The target was a DUF1488 family protein from a Hyphomicrobiales bacterium: MPLRRLKDMYLLQDGVRFLMVDDEGSTLICRVSHEALRDQADRLHFVATDDAIFEEYRELIEDIASEAFDAGGPLDHQGRILVTSEAMARATRSA

The starting binder was a nanobody, numbered sequentially along its chain: DVQLVESGGGLVQPGGSLRLSCAASESILSLILIAWYRQGPGEQRELVAVIENDGGLMYADSVKGRFTISRDNAKNMVYLLMSNLRPEDTAVYYCNRDGKSPWGQGTQVTVSS

All structures and effects on binding below are a model's plausible estimates, not measurements.

In this binder, G99N was predicted to reduce binding. Gly99, in CDR3, lay lightly against target Gly25 and Thr27, and with asparagine the complex could not be modelled reliably. There may have been little room for a side chain so close to this target strand.

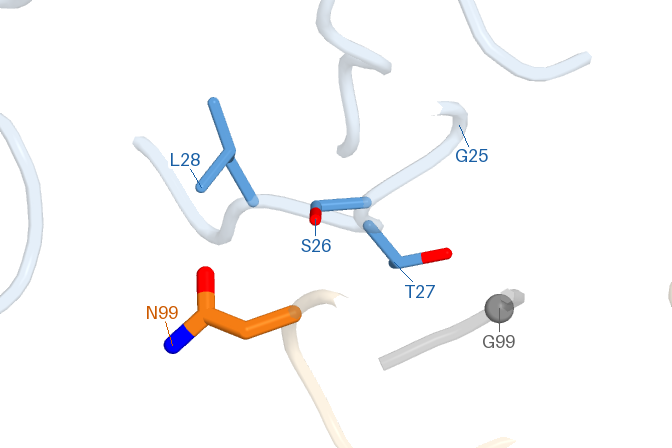
G99N laid onto the earlier pose near target Gly25 and Thr27, with the old side chain gray, the new one orange and the target's residues blue. Dashes in these pictures mark polar contacts in a single prediction; a bond that most other predictions lack is treated as absent in the text.

The outcome of L33F with E52K was a large predicted destabilization of the complex, leaving its arrangement uncertain. Leu33 in CDR1 and Glu52 in CDR2 had both rested on target Ile29, and Glu52 had formed salt bridges with target Arg17 and Arg80. A lysine facing these arginines would probably be repelled, although the edits were not separated.

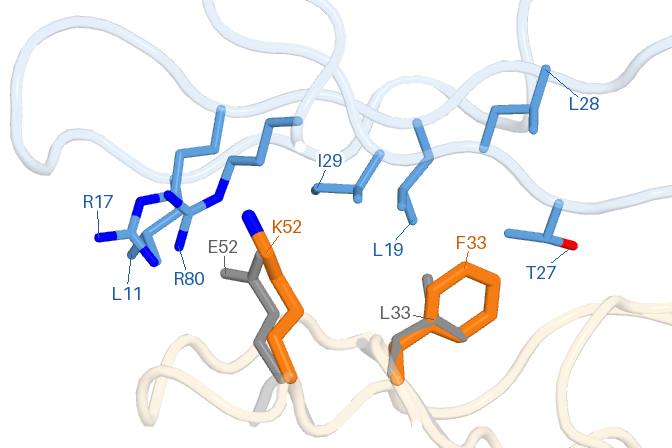
L33F and E52K laid onto the earlier pose near target Arg17, Ile29 and Arg80.

The L33R variant was predicted to be a severely impaired binder. Leucine had made a nonpolar contact with target Ile29, whereas arginine gave no dependable binding geometry. Burying a charge against this hydrophobic residue was probably costly.

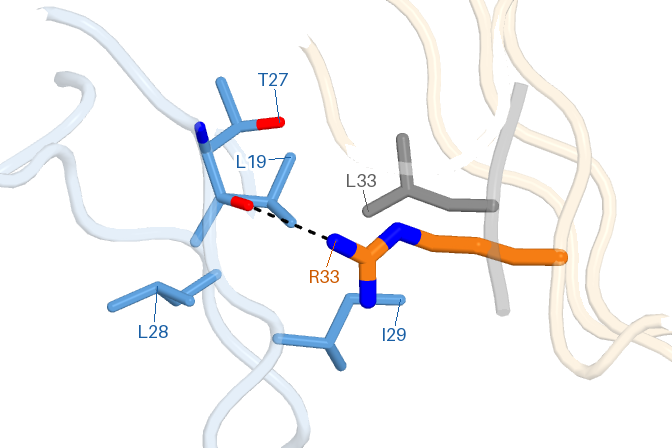
L33R with target Leu19, Thr27 and Ile29.

Together, I32L and L33F boosted predicted binding, and both were carried forward. In CDR1, Ile32 had touched target Ile29 and Gly79, while Leu32 lay against Gln78 and Arg80. Phe33 kept the contact with target Ile29 and extended it to Thr27. Binder Asn53 also gained a hydrogen bond to target Gln78, amid smaller packing shifts. The pair may have covered this surface more fully, though neither edit could be credited alone. The result also pointed to E52K as the likelier cause of the earlier loss.

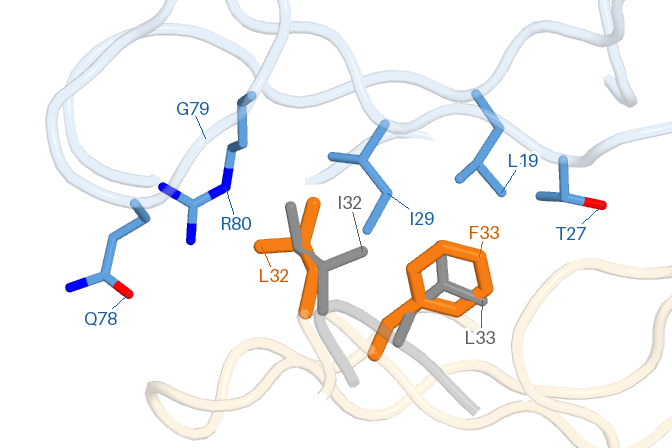
I32L and L33F with target Thr27, Ile29, Gln78 and Arg80.

Combining L32Y and Y59W destabilized the modelled complex relative to the best design so far. Tyr32 lost leucine's hold on target Gln78 and Arg80 and found no lasting replacement. In CDR2, Trp59 only grazed target Met9, as tyrosine had. The contacts thus suggested a poor fit for the larger ring at position 32.

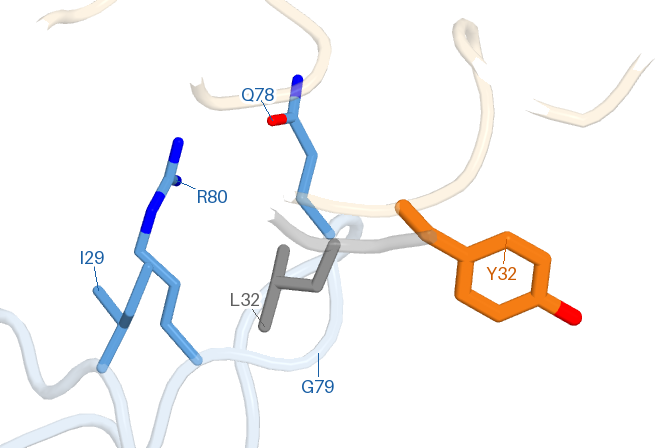
L32Y with target Ile29, Gln78 and Arg80.

The D98R variant was predicted to be a roughly equivalent binder and was not kept. Both Asp98 and Arg98, in CDR3, made a backbone-to-backbone hydrogen bond with target Thr27. That bond does not involve the side chain, which may explain why a charge reversal was tolerated.

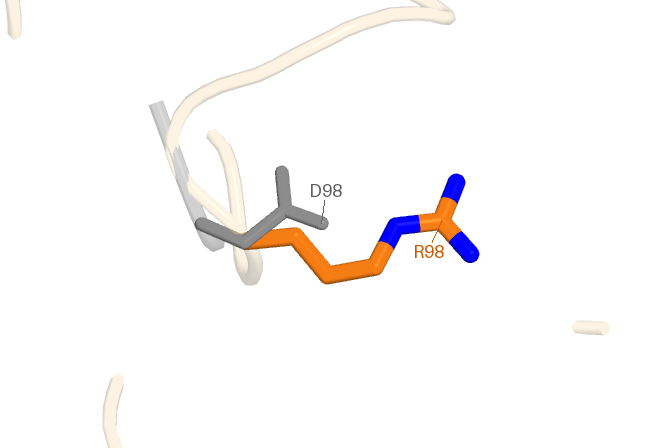
D98R, with no target residue near enough to be drawn.

Making L32N and G99S together reduced predicted binding. The shorter, polar Asn32 only brushed target Gln78, where leucine had packed against it and Arg80. Ser99 gained a hydrogen bond to the backbone of target Gly25, but the bonds from binder Asn53 to target Gln78 and binder Asp98 to target Thr27 disappeared. The new bond apparently did not make up for these losses.

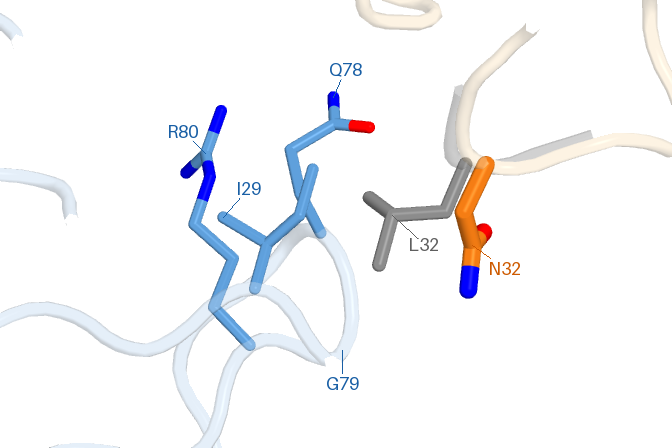
L32N with target Ile29, Gln78 and Arg80.

The joint outcome of L29S, D98N and K100R was a predicted stabilization of the complex, and all three were retained. Binder position 29, in CDR1, had no persistent target contact before or after, and Asn98 preserved the backbone bond to target Thr27. In CDR3, Arg100 kept lysine's salt bridge to target Glu24 and its hydrogen bond and packing with Ser26, while adding packing against Glu24 and Gly25. Its broad guanidinium group offered a plausible explanation, but its effect was not isolated.

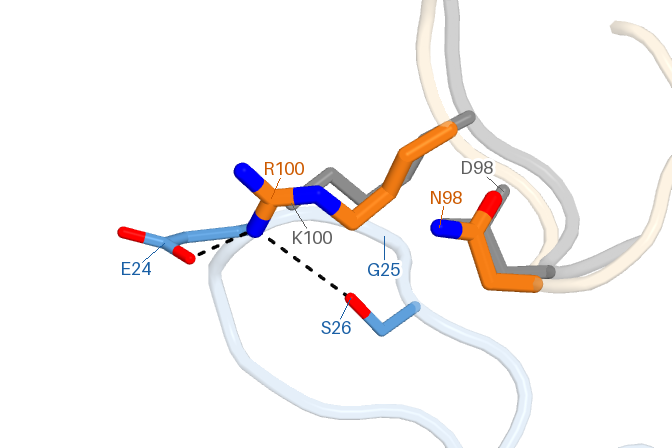
K100R and D98N with target Glu24, Gly25 and Ser26.

The variant carrying L32I, F33L and N98D, all returns to starting residues, was predicted to be greatly impaired. Ile32 touched target Gly79 and Arg80 but not Gln78, and Leu33 kept Ile29 but no longer reached Thr27. Asp98 maintained the backbone bond. These changes supported a role for the Leu32 and Phe33 pair, without excluding one for Asn98.

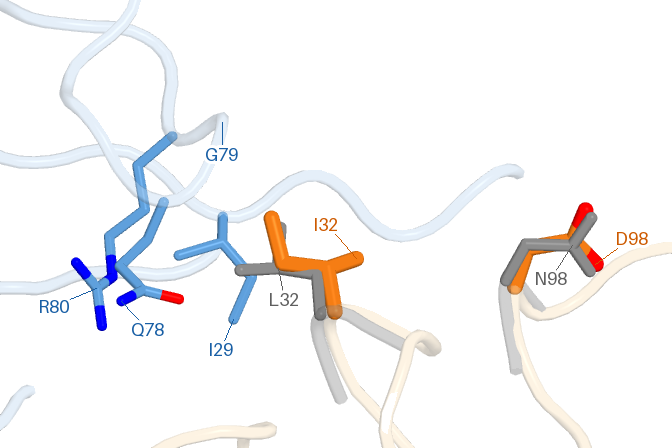
L32I and N98D with target Ile29, Gln78, Gly79 and Arg80.

On its own, N98L sharply reduced predicted binding. Asn98 had bonded to target Thr27 through its backbone, and with leucine no trustworthy complex emerged. Since aspartate, arginine and asparagine had all supported that bond, the loop may have needed a polar residue here, but the contacts did not show why.

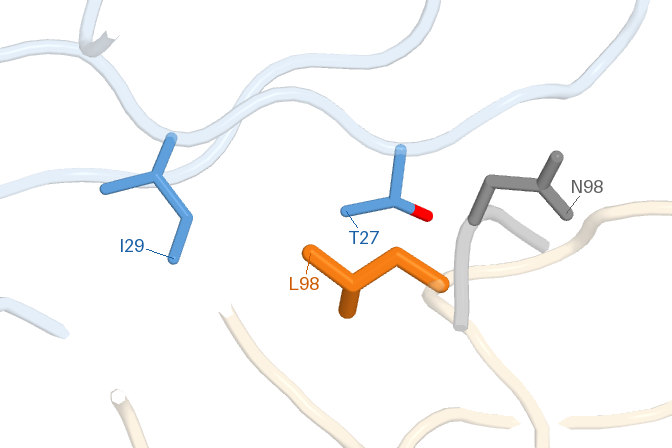
N98L with target Thr27 and Ile29.

Introducing L57F, G99Y and R100N strongly destabilized the modelled complex. Phe57 in CDR2, like leucine, only skimmed target Leu11, and Tyr99 made little contact with target Thr27. Asn100 touched target Gly25 but lacked arginine's salt bridge to Glu24 and hydrogen bond to Ser26. The backbone bond of binder Asn98 also vanished. Both the lost charge and crowding at position 99 could have contributed.

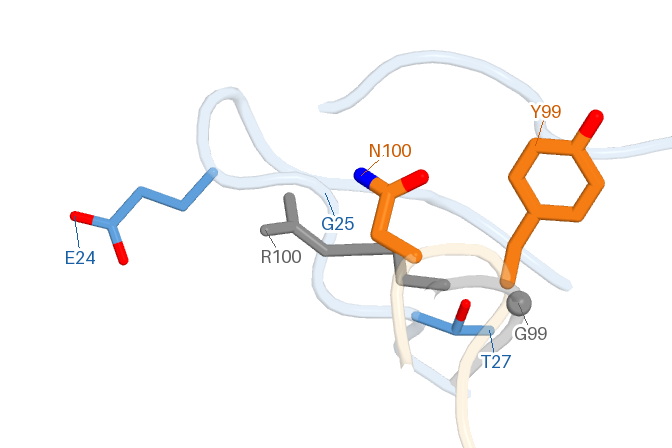
G99Y and R100N near target Glu24, Gly25 and Thr27, with the old binder laid onto the new pose.

The Y59I variant was predicted to be an improved binder and became the best design so far. Isoleucine, like tyrosine, made only glancing contact with target Met9, so the direct contact did not explain the gain. Nearby, binder Val50 gained packing on target Leu19, Leu47 exchanged target Met9 for Lys7, and Ala60 left Lys7. The smaller side chain may have let this face settle differently.

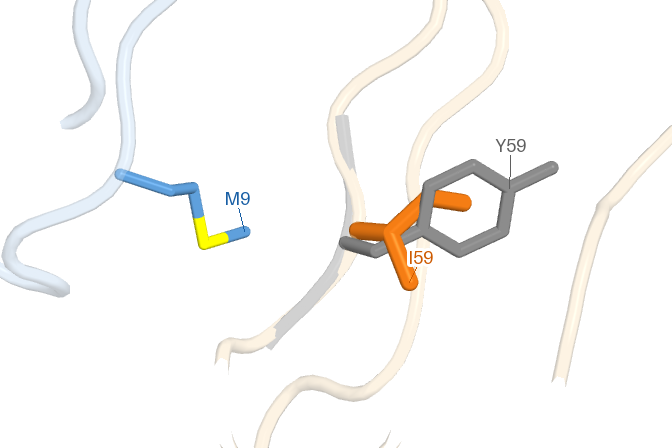
Y59I with target Met9.

In this binder, E52R, N53Y and G99L together greatly reduced predicted binding, and the model could not place the nanobody with confidence. The edits removed the acid that had paired with target Arg17 and Arg80, replaced the asparagine bonded to target Gln78, and added bulk beside target Gly25 and Thr27. Charge repulsion was again plausible, but the effects could not be separated.

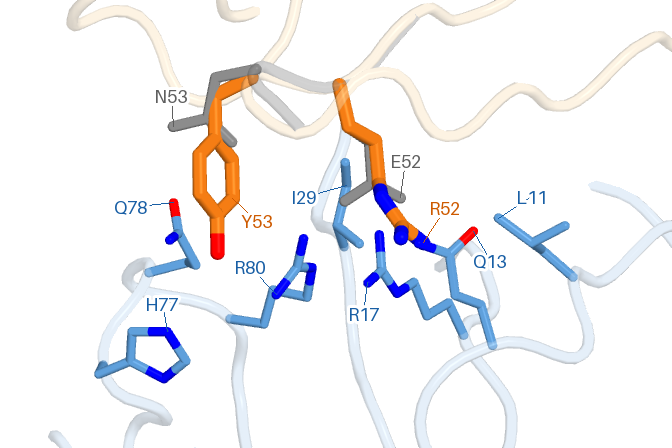
E52R and N53Y laid onto the earlier pose near target Arg17, Gln78 and Arg80.

The outcome of G99E was a large predicted destabilization. Where glycine had scarcely touched, glutamate formed hydrogen bonds with target Thr27, including its backbone. However, framework Tyr37 lost its own bond to Thr27, and binder Leu47 and Val50 left target Leu6 and Leu19, respectively. Accommodating the side chain seemed to have disturbed the wider interface.

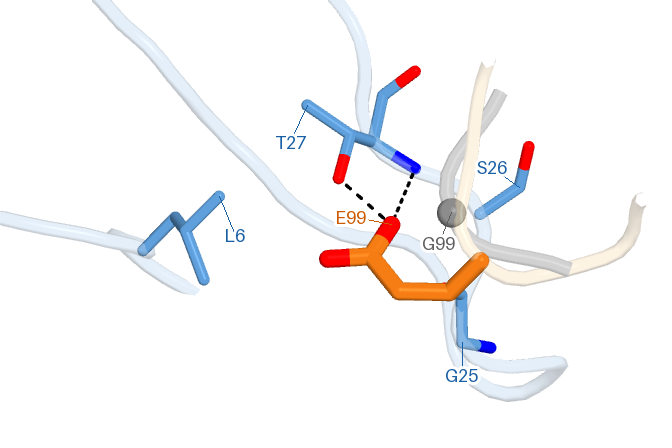
G99E with target Leu6, Gly25, Ser26 and Thr27.

The variant with F33L, I59L and G99E was also predicted to be severely impaired. Leu33 still touched target Thr27 and Ile29, and Leu59 remained marginal at target Met9. Glu99 now packed against target Gly25 and bonded to its backbone, while binder Tyr37 and Asn98 lost their bonds to target Thr27 and Leu32 left target Gln78. G99E alone had caused a large loss, so the other edits could not be judged.

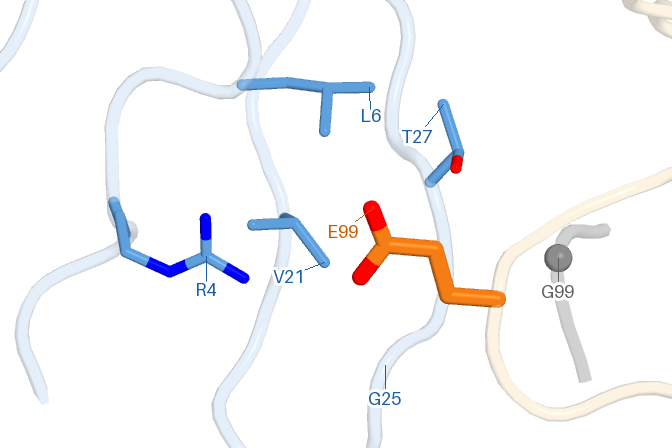
G99E with target Leu6, Val21, Gly25 and Thr27.

The N53G edit did not appreciably alter predicted binding and was not adopted. Glycine gave up the hydrogen bond from CDR2 to target Gln78 without gaining another stable contact. That bond therefore appeared to contribute little, as is common when water can substitute for a polar partner.

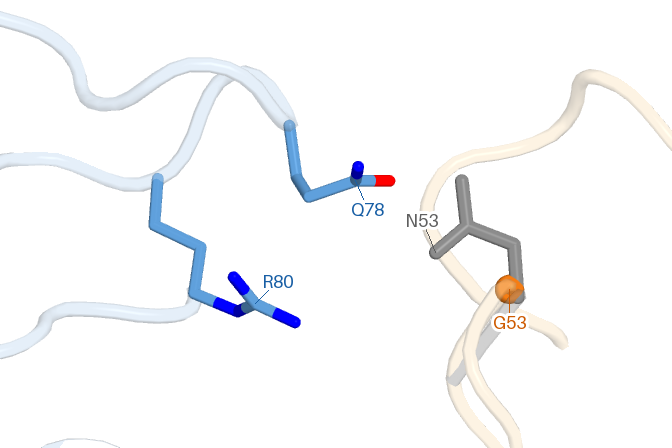
N53G with target Gln78 and Arg80.

The best design overall carried L29S, I32L, L33F, Y59I, D98N and K100R. It had a confidently modelled interface and was predicted to bind far better than the starting nanobody.

Its sequence was: DVQLVESGGGLVQPGGSLRLSCAASESISSLLFIAWYRQGPGEQRELVAVIENDGGLMIADSVKGRFTISRDNAKNMVYLLMSNLRPEDTAVYYCNRNGRSPWGQGTQVTVSS

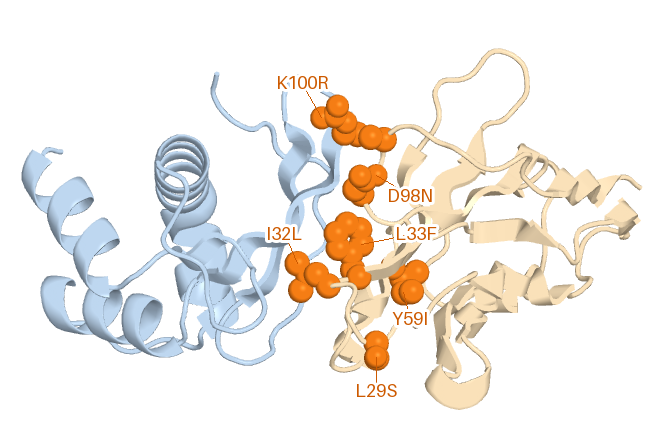
The final complex, with the target pale blue, the binder pale orange and the side chains that differ from the start as orange spheres.

For this target, the predictions favored binder Leu32 and Phe33 over the surface formed by target Thr27, Ile29, Gln78 and Arg80. They favored acids at positions 52 and 54 facing target Arg17 and Arg80, and a long basic residue at 100 facing target Glu24. Along target Thr27, they favored Tyr37, a polar residue at 98 with its backbone bond intact, and glycine at 99. Isoleucine was preferred to tyrosine at 59, whereas Asn53 was dispensable. Binder Glu46 paired with target Lys7, and Leu47, Val50 and Met58 supplied nonpolar packing, although these positions, like Tyr37 and Asp54, were never edited. The predictions argued against positive charge at 33 or 52, leucine at 98, and any of the side chains tried at 99, even those that made new hydrogen bonds.